# Designing a minibinder against a bacterial nucleotidyltransferase domain

The surface covered by the binder centers on one target helix, where Leu56, Tyr57, Tyr59, Val60 and Leu61 form a greasy, aromatic strip edged by two charged residues, Lys63 and Glu64. Beside it lie target Phe48 and the Gly54-Thr55 loop, and further off the polar residues Asp78, Arg84 and Ser85. The target is a polymerase nucleotidyl transferase domain-containing protein from Chloroflexota.

Target sequence: MNPILQKLQSKAIADYCRRWQVVELAVFGSVLRDDFSDESDIDLLLTFDDSAQGTLYEYVLMKEEMEKFLSRDVDLIDRRALQRSKNRIRREDIEQTAKTIFT

The starting design is a 67-residue minibinder that meets this surface with its N-terminal loop and its second helix.

Starting binder sequence: MPSHYDSLEEARRKLLEILEIRRRLREQGASELDIRRVEEMIELFMKFVADNPEIYEAAERMIEAAQ

Backbone model:
């Protein structure tokens, strides 16, 4: 199993999701493919609780915490924002290939 | 979470708030970390509006004016 995927399945990630009101965490992109390398960013798709009232500053803090945990640059994508994206090809690819890690 | 803006007016208001926070932090001599975080807020804002050219262009002008 990919070491990044192992870290993402830990209790620390469940605790992270609960603290930040994330009800689903999924991975997509290169971490799931054979072209994944030490240079690849980690692409994460997050679903927030309907009651979540986070700010952009909190989004920055969420990103910082995940990057420290994984020792990698990460890209955090809000699933609801993805659903509104005008880039249909990207939206459909991510939605069809994302792998849920935490619920 | 603030990853979508419904109108140009809403987007402008939110960006003005972020730019005002940056201005205040610079005036107060805030830490390197605080300054970097508000700069990252601006970068994330621009990513979130990238699909809307009208909002993106308005945001660029606001950021330039606030330099």
């Amino acid at each position: 199993m990919n070491p990044i995927l192992q870290k993402l399945q830990s209790k620390a990630i469940a605790d992270y999701c609960r603290r930040w009101q994330v009800v689903e965490l999924a991975v997509f992109g290169s971490v799931l493919r054979d072209d994944f390398s030490d240079e690849s960013d980690i692409d994460l798709l997050l679903t927030f609780d309907d009651s979540a009232q986070g700010t952009l500053y909190e989004y920055v803090l969420m990103k910082e915490e995940m990057e420290k945990f994984l020792s990698r640059d990460v890209d955090l994508i809000d699933r609801r924002a993805l659903q509104r994206s005008k880039n249909r090809i990207r939206r459909e690819d991510i939605e069809q290939t994302a792998k849920t890690i935490f619920t | 979470m603030p990853s979508h803006y419904d109108s140009l007016e809403e987007a402008r208001r939110k960006l003005l708030e972020i730019l005002e926070i940056r201005r205040r932090l610079r005036e107060q001599g805030a830490s390197e970390l605080d300054i970097r975080r508000v700069e990252e807020m601006i970068e994330l804002f621009m990513k979130f509006v990238a699909d809307n050219p009208e909002i993106y262009e308005a945001a660029e002008r606001m950021i330039e004016a606030a330099q």

Structures and verdicts here are all computed, not measured: each call on binding reflects how a structure prediction model judged the interface.

## 1. E40Q, M41Y and F48S

The predicted binding outlook for this candidate was strongly negative, so the reference stayed. All three positions are on binder helix 2. Glu40 had paired with target Lys63, Met41 had covered Leu56 and Tyr57, and Phe48 had sat on Leu56 and Tyr59. The variant could not be placed with confidence. Serine was probably too small and polar to replace Phe48 on that greasy patch.

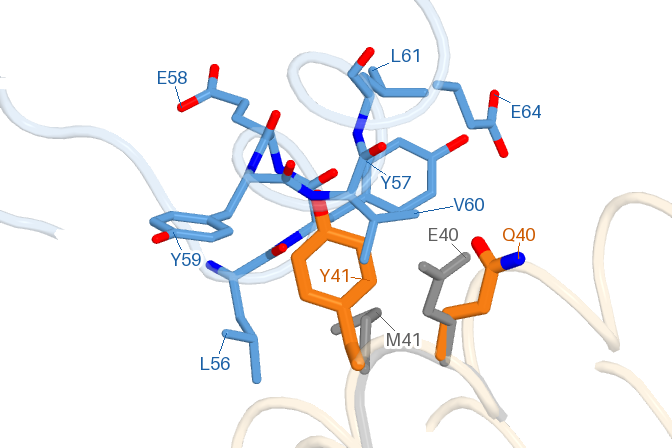
M41Y and E40Q near target Leu56, Tyr57, Val60 and Glu64, with the old side chains gray, the new ones orange, the target blue, and the variant laid onto the earlier design's pose. The close-ups each come from a single predicted structure, whose polar contacts are dashed; the discussion ignores those that don't recur across predictions.

## 2. M1I, E40M and F45W

Evaluated for their effect on binding, these swaps drew an unfavorable predicted call, and the reference was kept. Met1, in the N-terminal loop, had nestled against target Phe48, Gly54 and Tyr59. Phe45, on helix 2, had only grazed Leu56. Glu40 had its Lys63 salt bridge, but also sat near the like-charged Glu64. No reliable placement came back for the variant, so the contacts do not say which swap hurt.

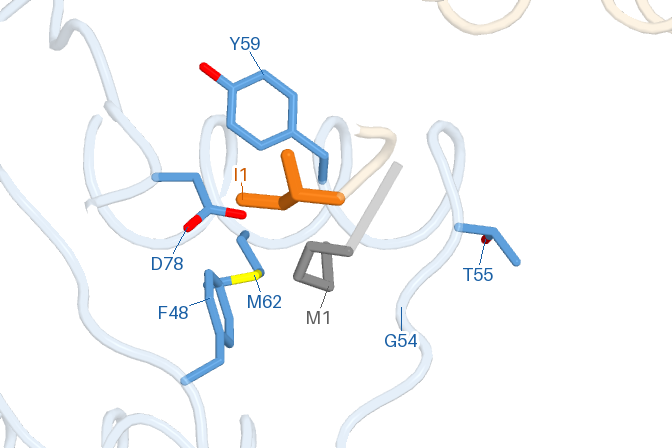
M1I beside target Phe48, Gly54 and Tyr59.

## 3. M1E, R37D and E40K

Introduced into the reference, this trio produced a large predicted loss and was dropped. Arg37, on helix 2, had been a hub: a salt bridge to target Glu64, a hydrogen bond to Tyr57, and packing along Val60 and Leu61. The interface could no longer be modelled confidently. A likely reason is charge reversal, which set Asp37 against target Glu64 and Lys40 against target Lys63.

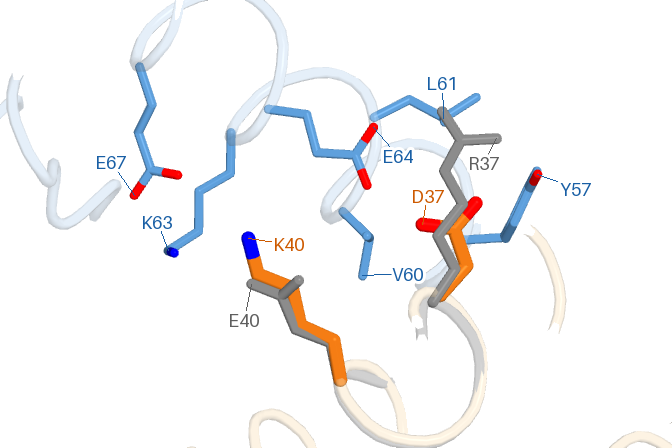
R37D and E40K around target Tyr57, Lys63 and Glu64, with the variant laid onto the earlier design's pose.

## 4. H4R, M41Y and F48Y

The outlook for binding was again predicted to be strongly negative, and the reference stood. His4, in the N-terminal loop, had hydrogen-bonded to target Arg84, while Met41 and Phe48 had covered Leu56 and its tyrosine neighbors. The model gave no trustworthy pose for the new side chains. Arginine at position 4 probably brought a positive charge up against the positive Arg84.

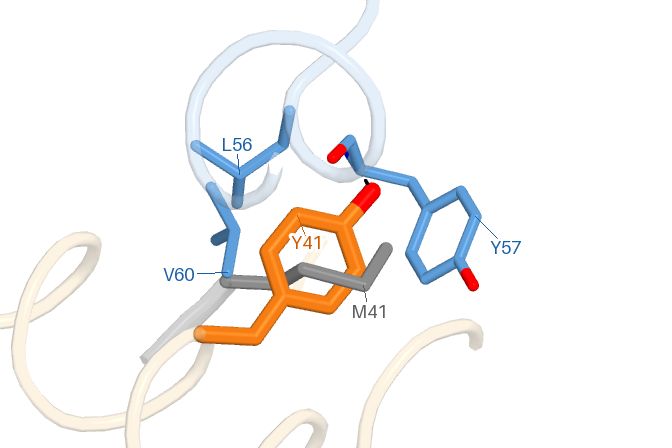
M41Y near target Leu56, Tyr57 and Val60.

## 5. P2L, L33K and R37L

Assessed for binding, this candidate received a markedly unfavorable predicted call, leaving the reference in place. Pro2 had rested on target Gly54, Thr55 and Leu56, and Leu33, on helix 2, had lightly brushed Glu64. The variant's interface was left unresolved. Leucine at 37 has no charge with which to answer target Glu64, which plausibly contributed.

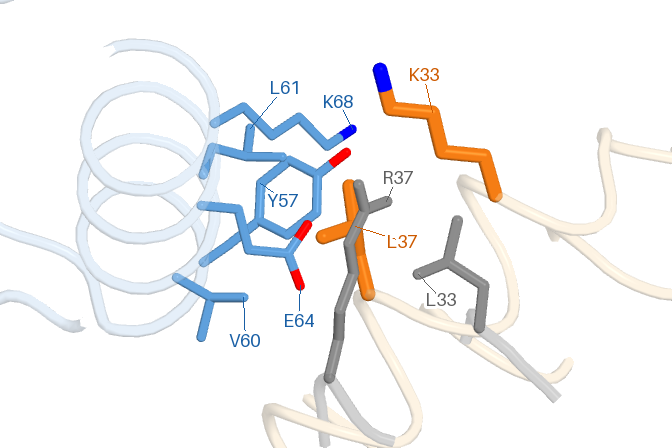
R37L and L33K near target Tyr57, Leu61 and Glu64.

## 6. E40N and F45W

Placed in the reference, this pair produced a large predicted loss and went no further. Glu40 had combined its salt bridge to target Lys63 with packing on Val60, and Phe45 had made only marginal contact with Leu56. Neither new side chain could be positioned with confidence. Asparagine is short and uncharged, so it probably served neither of Glu40's roles well.

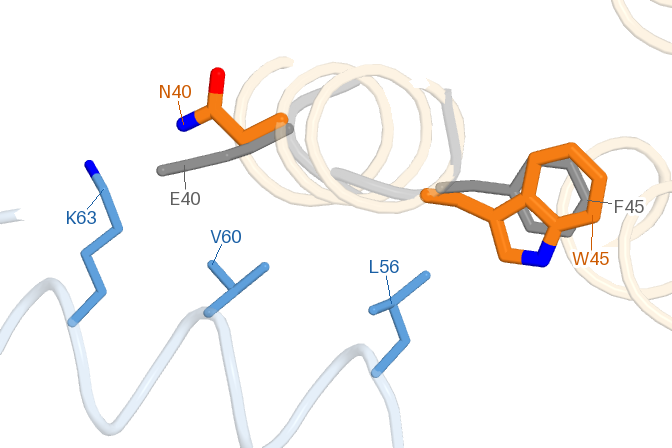
E40N and F45W near target Leu56, Val60 and Lys63, with the variant laid onto the earlier design's pose.

## 7. P2E, E40P and F45Y

Predicted binding outlook: strongly negative, with the reference unchanged. Pro2 had lain against target Gly54, Thr55 and Leu56, and positions 40 and 45 both belong to the helix that carries most of the interface. The variant had no dependable pose. Proline within a helix tends to disrupt it, and that may have disturbed the whole binding face.

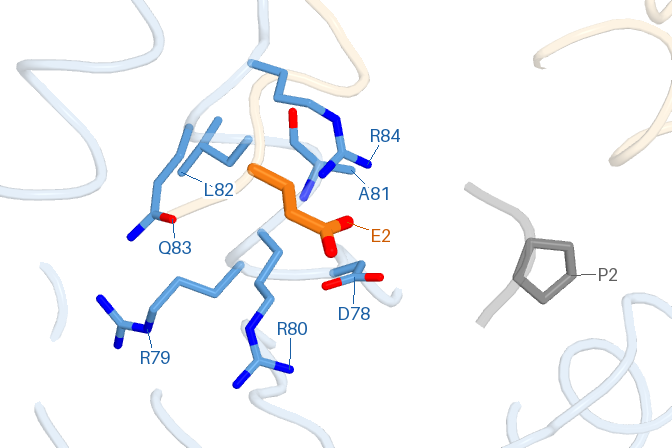
P2E with target Asp78, Ala81 and Arg84 among the residues drawn, and the variant laid onto the earlier design's pose.

## 8. S3K, D34E and F48V

The call on this candidate's binding was predicted to be heavily unfavorable, and it was set aside. Ser3, in the N-terminal loop, had hydrogen-bonded to target Asp78, whereas Asp34, on helix 2, had no lasting target contact. Lysine might have been expected to suit Asp78, yet no confident interface emerged. Valine's smaller, non-aromatic side chain probably covered target Leu56 and Tyr59 less well than Phe48 had.

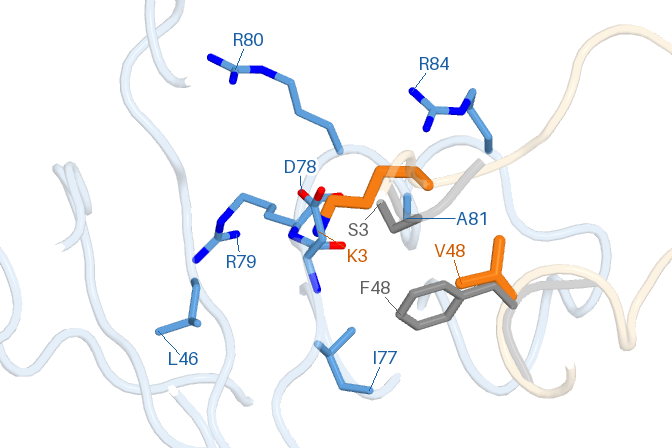
S3K and F48V with target Asp78, Ala81 and Arg84 among the residues drawn, and the variant laid onto the earlier design's pose.

## 9. M1R, P2H and D34I

Built into the reference, these swaps gave a large predicted loss and were not kept. Met1 and Pro2 had together covered target Phe48, Gly54, Thr55, Leu56 and Tyr59, while Asp34 had touched nothing steadily. The model could not settle on a placement. Arginine at position 1 probably put a charge where the target offers mainly greasy and aromatic surface.

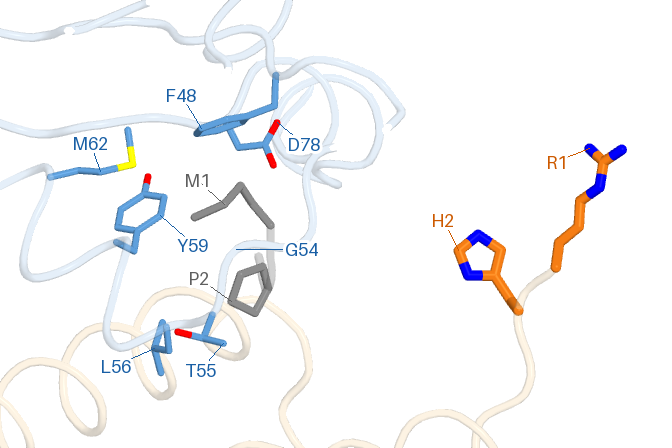
M1R and P2H near target Phe48, Gly54, Leu56 and Tyr59, with the variant laid onto the earlier design's pose.

## 10. H4N and L44I

The predicted outlook for binding was negative, though less severely so, and the reference held. His4 had hydrogen-bonded to target Arg84, and Leu44, on helix 2, had packed against Leu56. Both replacements are mild, and without a confident pose the contacts do not explain the drop.

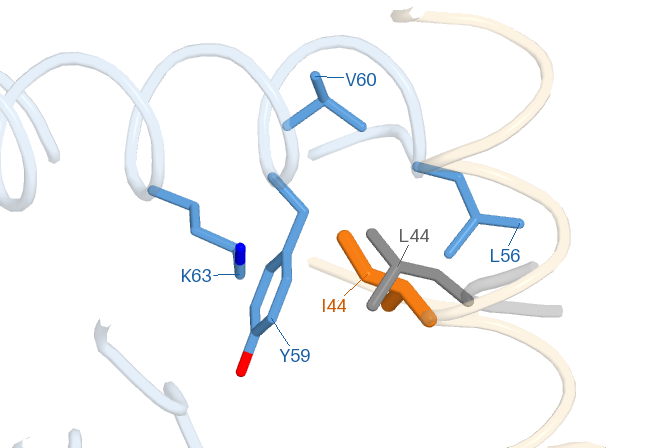
L44I near target Leu56, Tyr59, Val60 and Lys63.

## 11. H4N and I21F

Judged on binding, this pair also met an unfavorable predicted call, and the reference remained. His4 had its Arg84 hydrogen bond, while Ile21, on binder helix 1, had no steady target contact. The new side chains were not reliably placed, so the cause stays open.

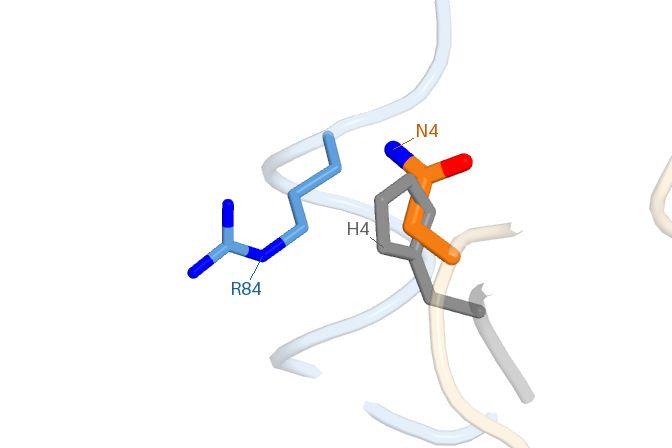
H4N beside target Arg84.

## 12. S3G, H4N and E40M

Introduced into the reference, this trio produced a predicted gain in binding and became the new reference. Gly3 gave up the contact with target Asp78. Asn4 still lay against Arg84, without the hydrogen bond His4 had made. Met40 kept the packing on Val60 and added contact with Lys63 in place of the salt bridge, while the unchanged Pro2 picked up Tyr59. Removing a negative charge from beside target Glu64 may have helped, though the swaps were not separated.

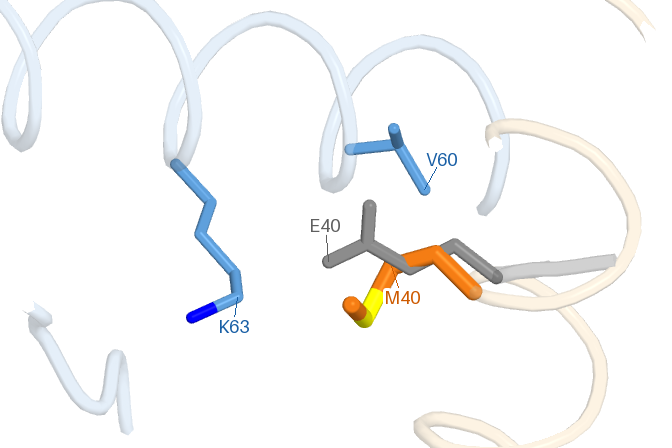
E40M near target Val60 and Lys63.

## 13. S7T, L25A and D34E

The predicted binding outlook was positive, and all three swaps were carried forward. Position 7 is in the N-terminal loop, 25 on helix 1 and 34 on helix 2. None had a steady target contact before or after, so the interface does not explain the gain.

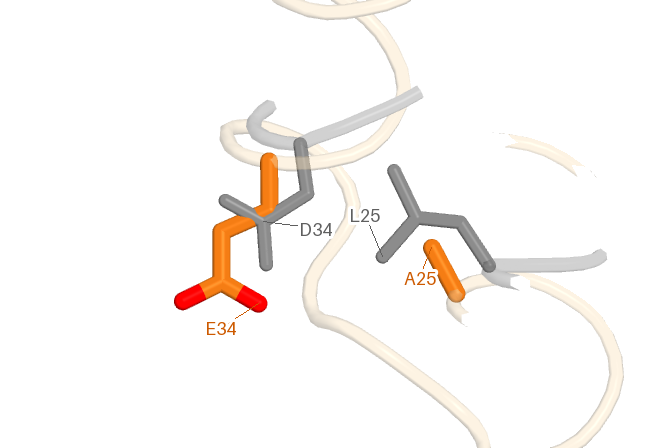
D34E and L25A, with no target residue close enough to be drawn.

## 14. D6E and F48L

Evaluated against the updated reference, this pair drew an unfavorable predicted call and was dropped. Position 6, in the N-terminal loop, stayed clear of the target throughout. At 48, phenylalanine had covered target Leu56 and Tyr59, but leucine merely skimmed Leu56. The lost aromatic ring is the likelier source of trouble.

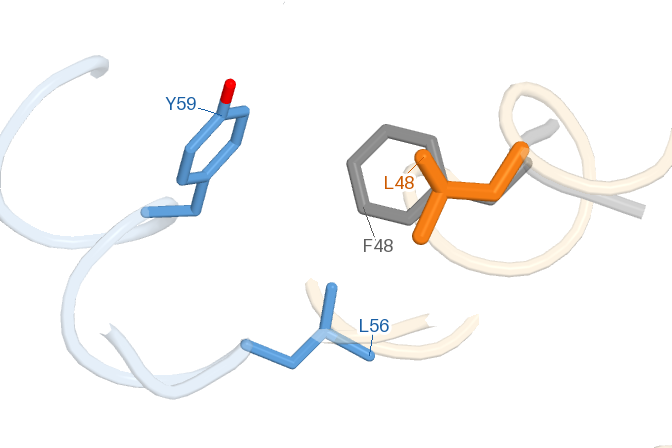
F48L near target Leu56 and Tyr59.

## 15. N4P, R13A and M40E

Put into the reference, these swaps produced a predicted loss, so Asn4, Arg13 and Met40 were retained. Asn4 had been hydrogen-bonding to target Arg84, and Pro4 made no steady contact. Arg13, on helix 1, had none to lose. Glu40 regained the salt bridge to Lys63 and still packed on Val60. Proline's lack of a polar side chain probably cost the Arg84 contact.

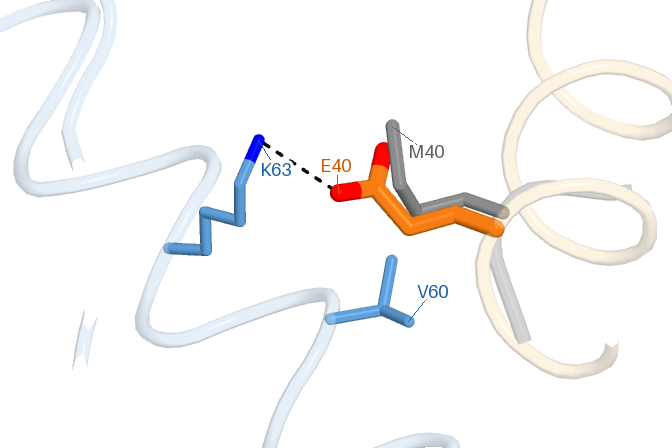
M40E near target Val60 and Lys63.

## 16. K14A and I21F

The outlook for binding was predicted to be positive, and the pair joined the reference. Both positions are on binder helix 1, and neither touched the target steadily before or after. Pro2 gained contact with target Gly54, but that alone does not account for the improvement.

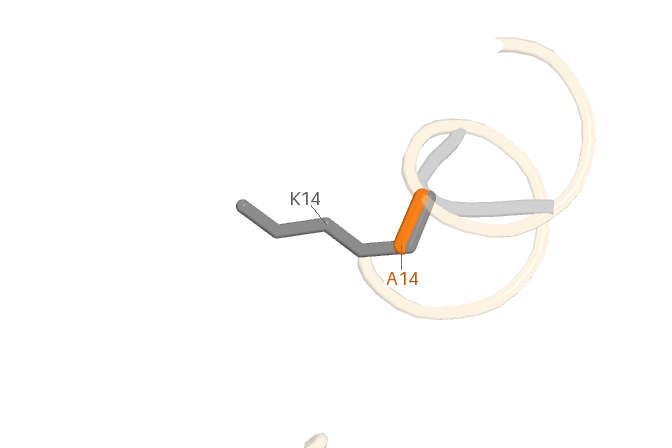
K14A, with no target residue close enough to be drawn.

## 17. L33A, E34M and L44A

Assessed for binding, this candidate received a severely unfavorable predicted call, and the reference was kept. Leu33 had only brushed target Glu64, Glu34 had come to hydrogen-bond with Tyr57, and Leu44 had packed on Leu56 and Val60. The variant lacked a confident pose. Alanine at 44 was probably too small to fill the space leucine had occupied.

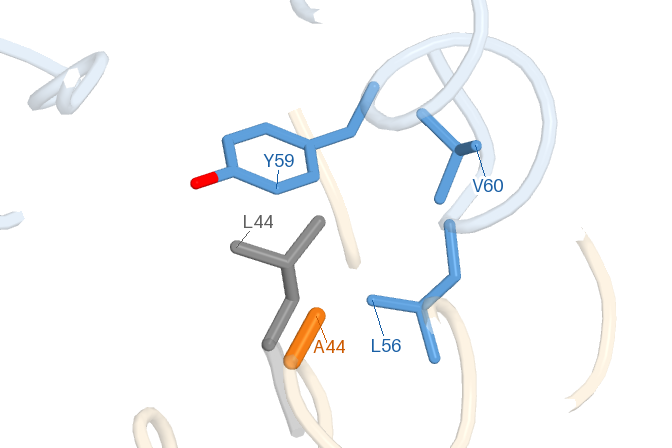
L44A near target Leu56, Tyr59 and Val60.

## 18. V38A, E43K and L44I

Introduced into the reference, this trio produced a predicted gain and was carried forward. Positions 38 and 43, on helix 2, had no steady contact either way. Ile44 kept target Leu56 and Val60 and added Tyr59. Elsewhere, Met1 gained Gly54 while Pro2 lost it, Ile18 reached Leu56, and Phe21 reached Tyr57. The broader greasy contact may explain the gain, but no single swap was isolated.

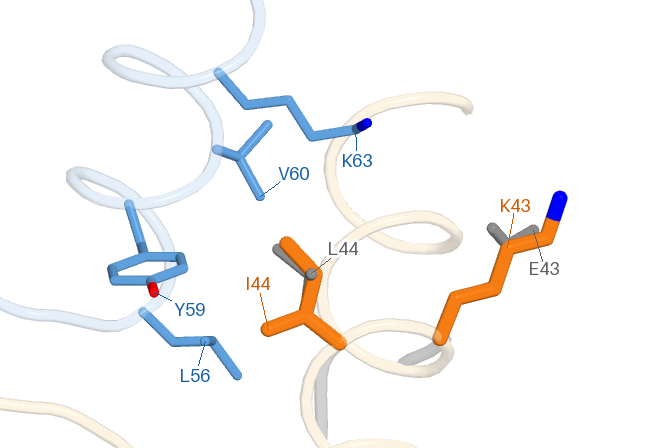
L44I and E43K near target Leu56, Tyr59, Val60 and Lys63.

## The overall best

The design from this last candidate finished as the overall best, with predicted binding far stronger than the starting design's.

Final binder sequence: MPGNYDTLEEARRALLEILEFRRRAREQGASELEIRRAEMMIKIFMKFVADNPEIYEAAERMIEAAQ

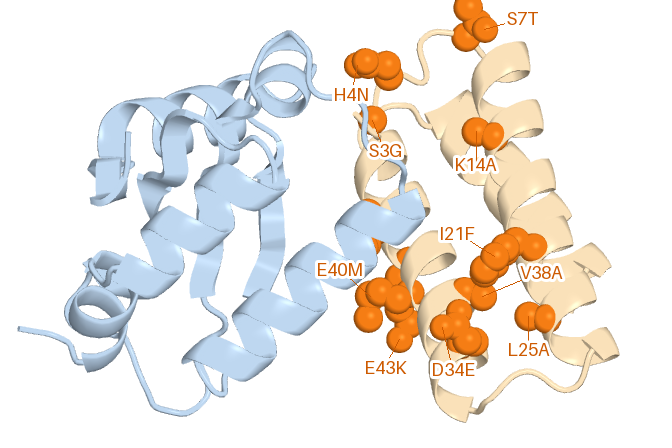
The whole final complex, with the target pale blue, the binder pale orange, and side chains that differ from the start shown as orange spheres.

## What this target wants from a binder

The predictions favor a greasy helix 2 face laid along target Leu56, Tyr57, Tyr59 and Val60. Position 48 gives the most consistent lesson: every replacement for phenylalanine (serine, tyrosine, valine, leucine) came in a losing set, so a plain aromatic ring looks best. Position 44 wants a branched, greasy side chain. Isoleucine appeared in both a losing and a winning set, while alanine appeared only in a heavy loss. Methionine at 41 is worth keeping, since tyrosine lost twice, albeit in company.

Arg37 should stay, to answer target Glu64 and Tyr57; both aspartate and leucine there came with large losses. At position 40, methionine is favored in the final context, although it also featured in an early loss; polar, positively charged and proline replacements all fared badly in their sets.

In the N-terminal loop, Met1 and Pro2 suit the surface around target Phe48, Gly54 and Tyr59, and no replacement at either was kept. Position 4 accepts asparagine near target Arg84, but arginine and proline are best avoided there. Binder Lys47, facing target Asp75, and Asp51, bonded to target Ser85, are part of the final modelled interface but were never varied, so their importance remains untested.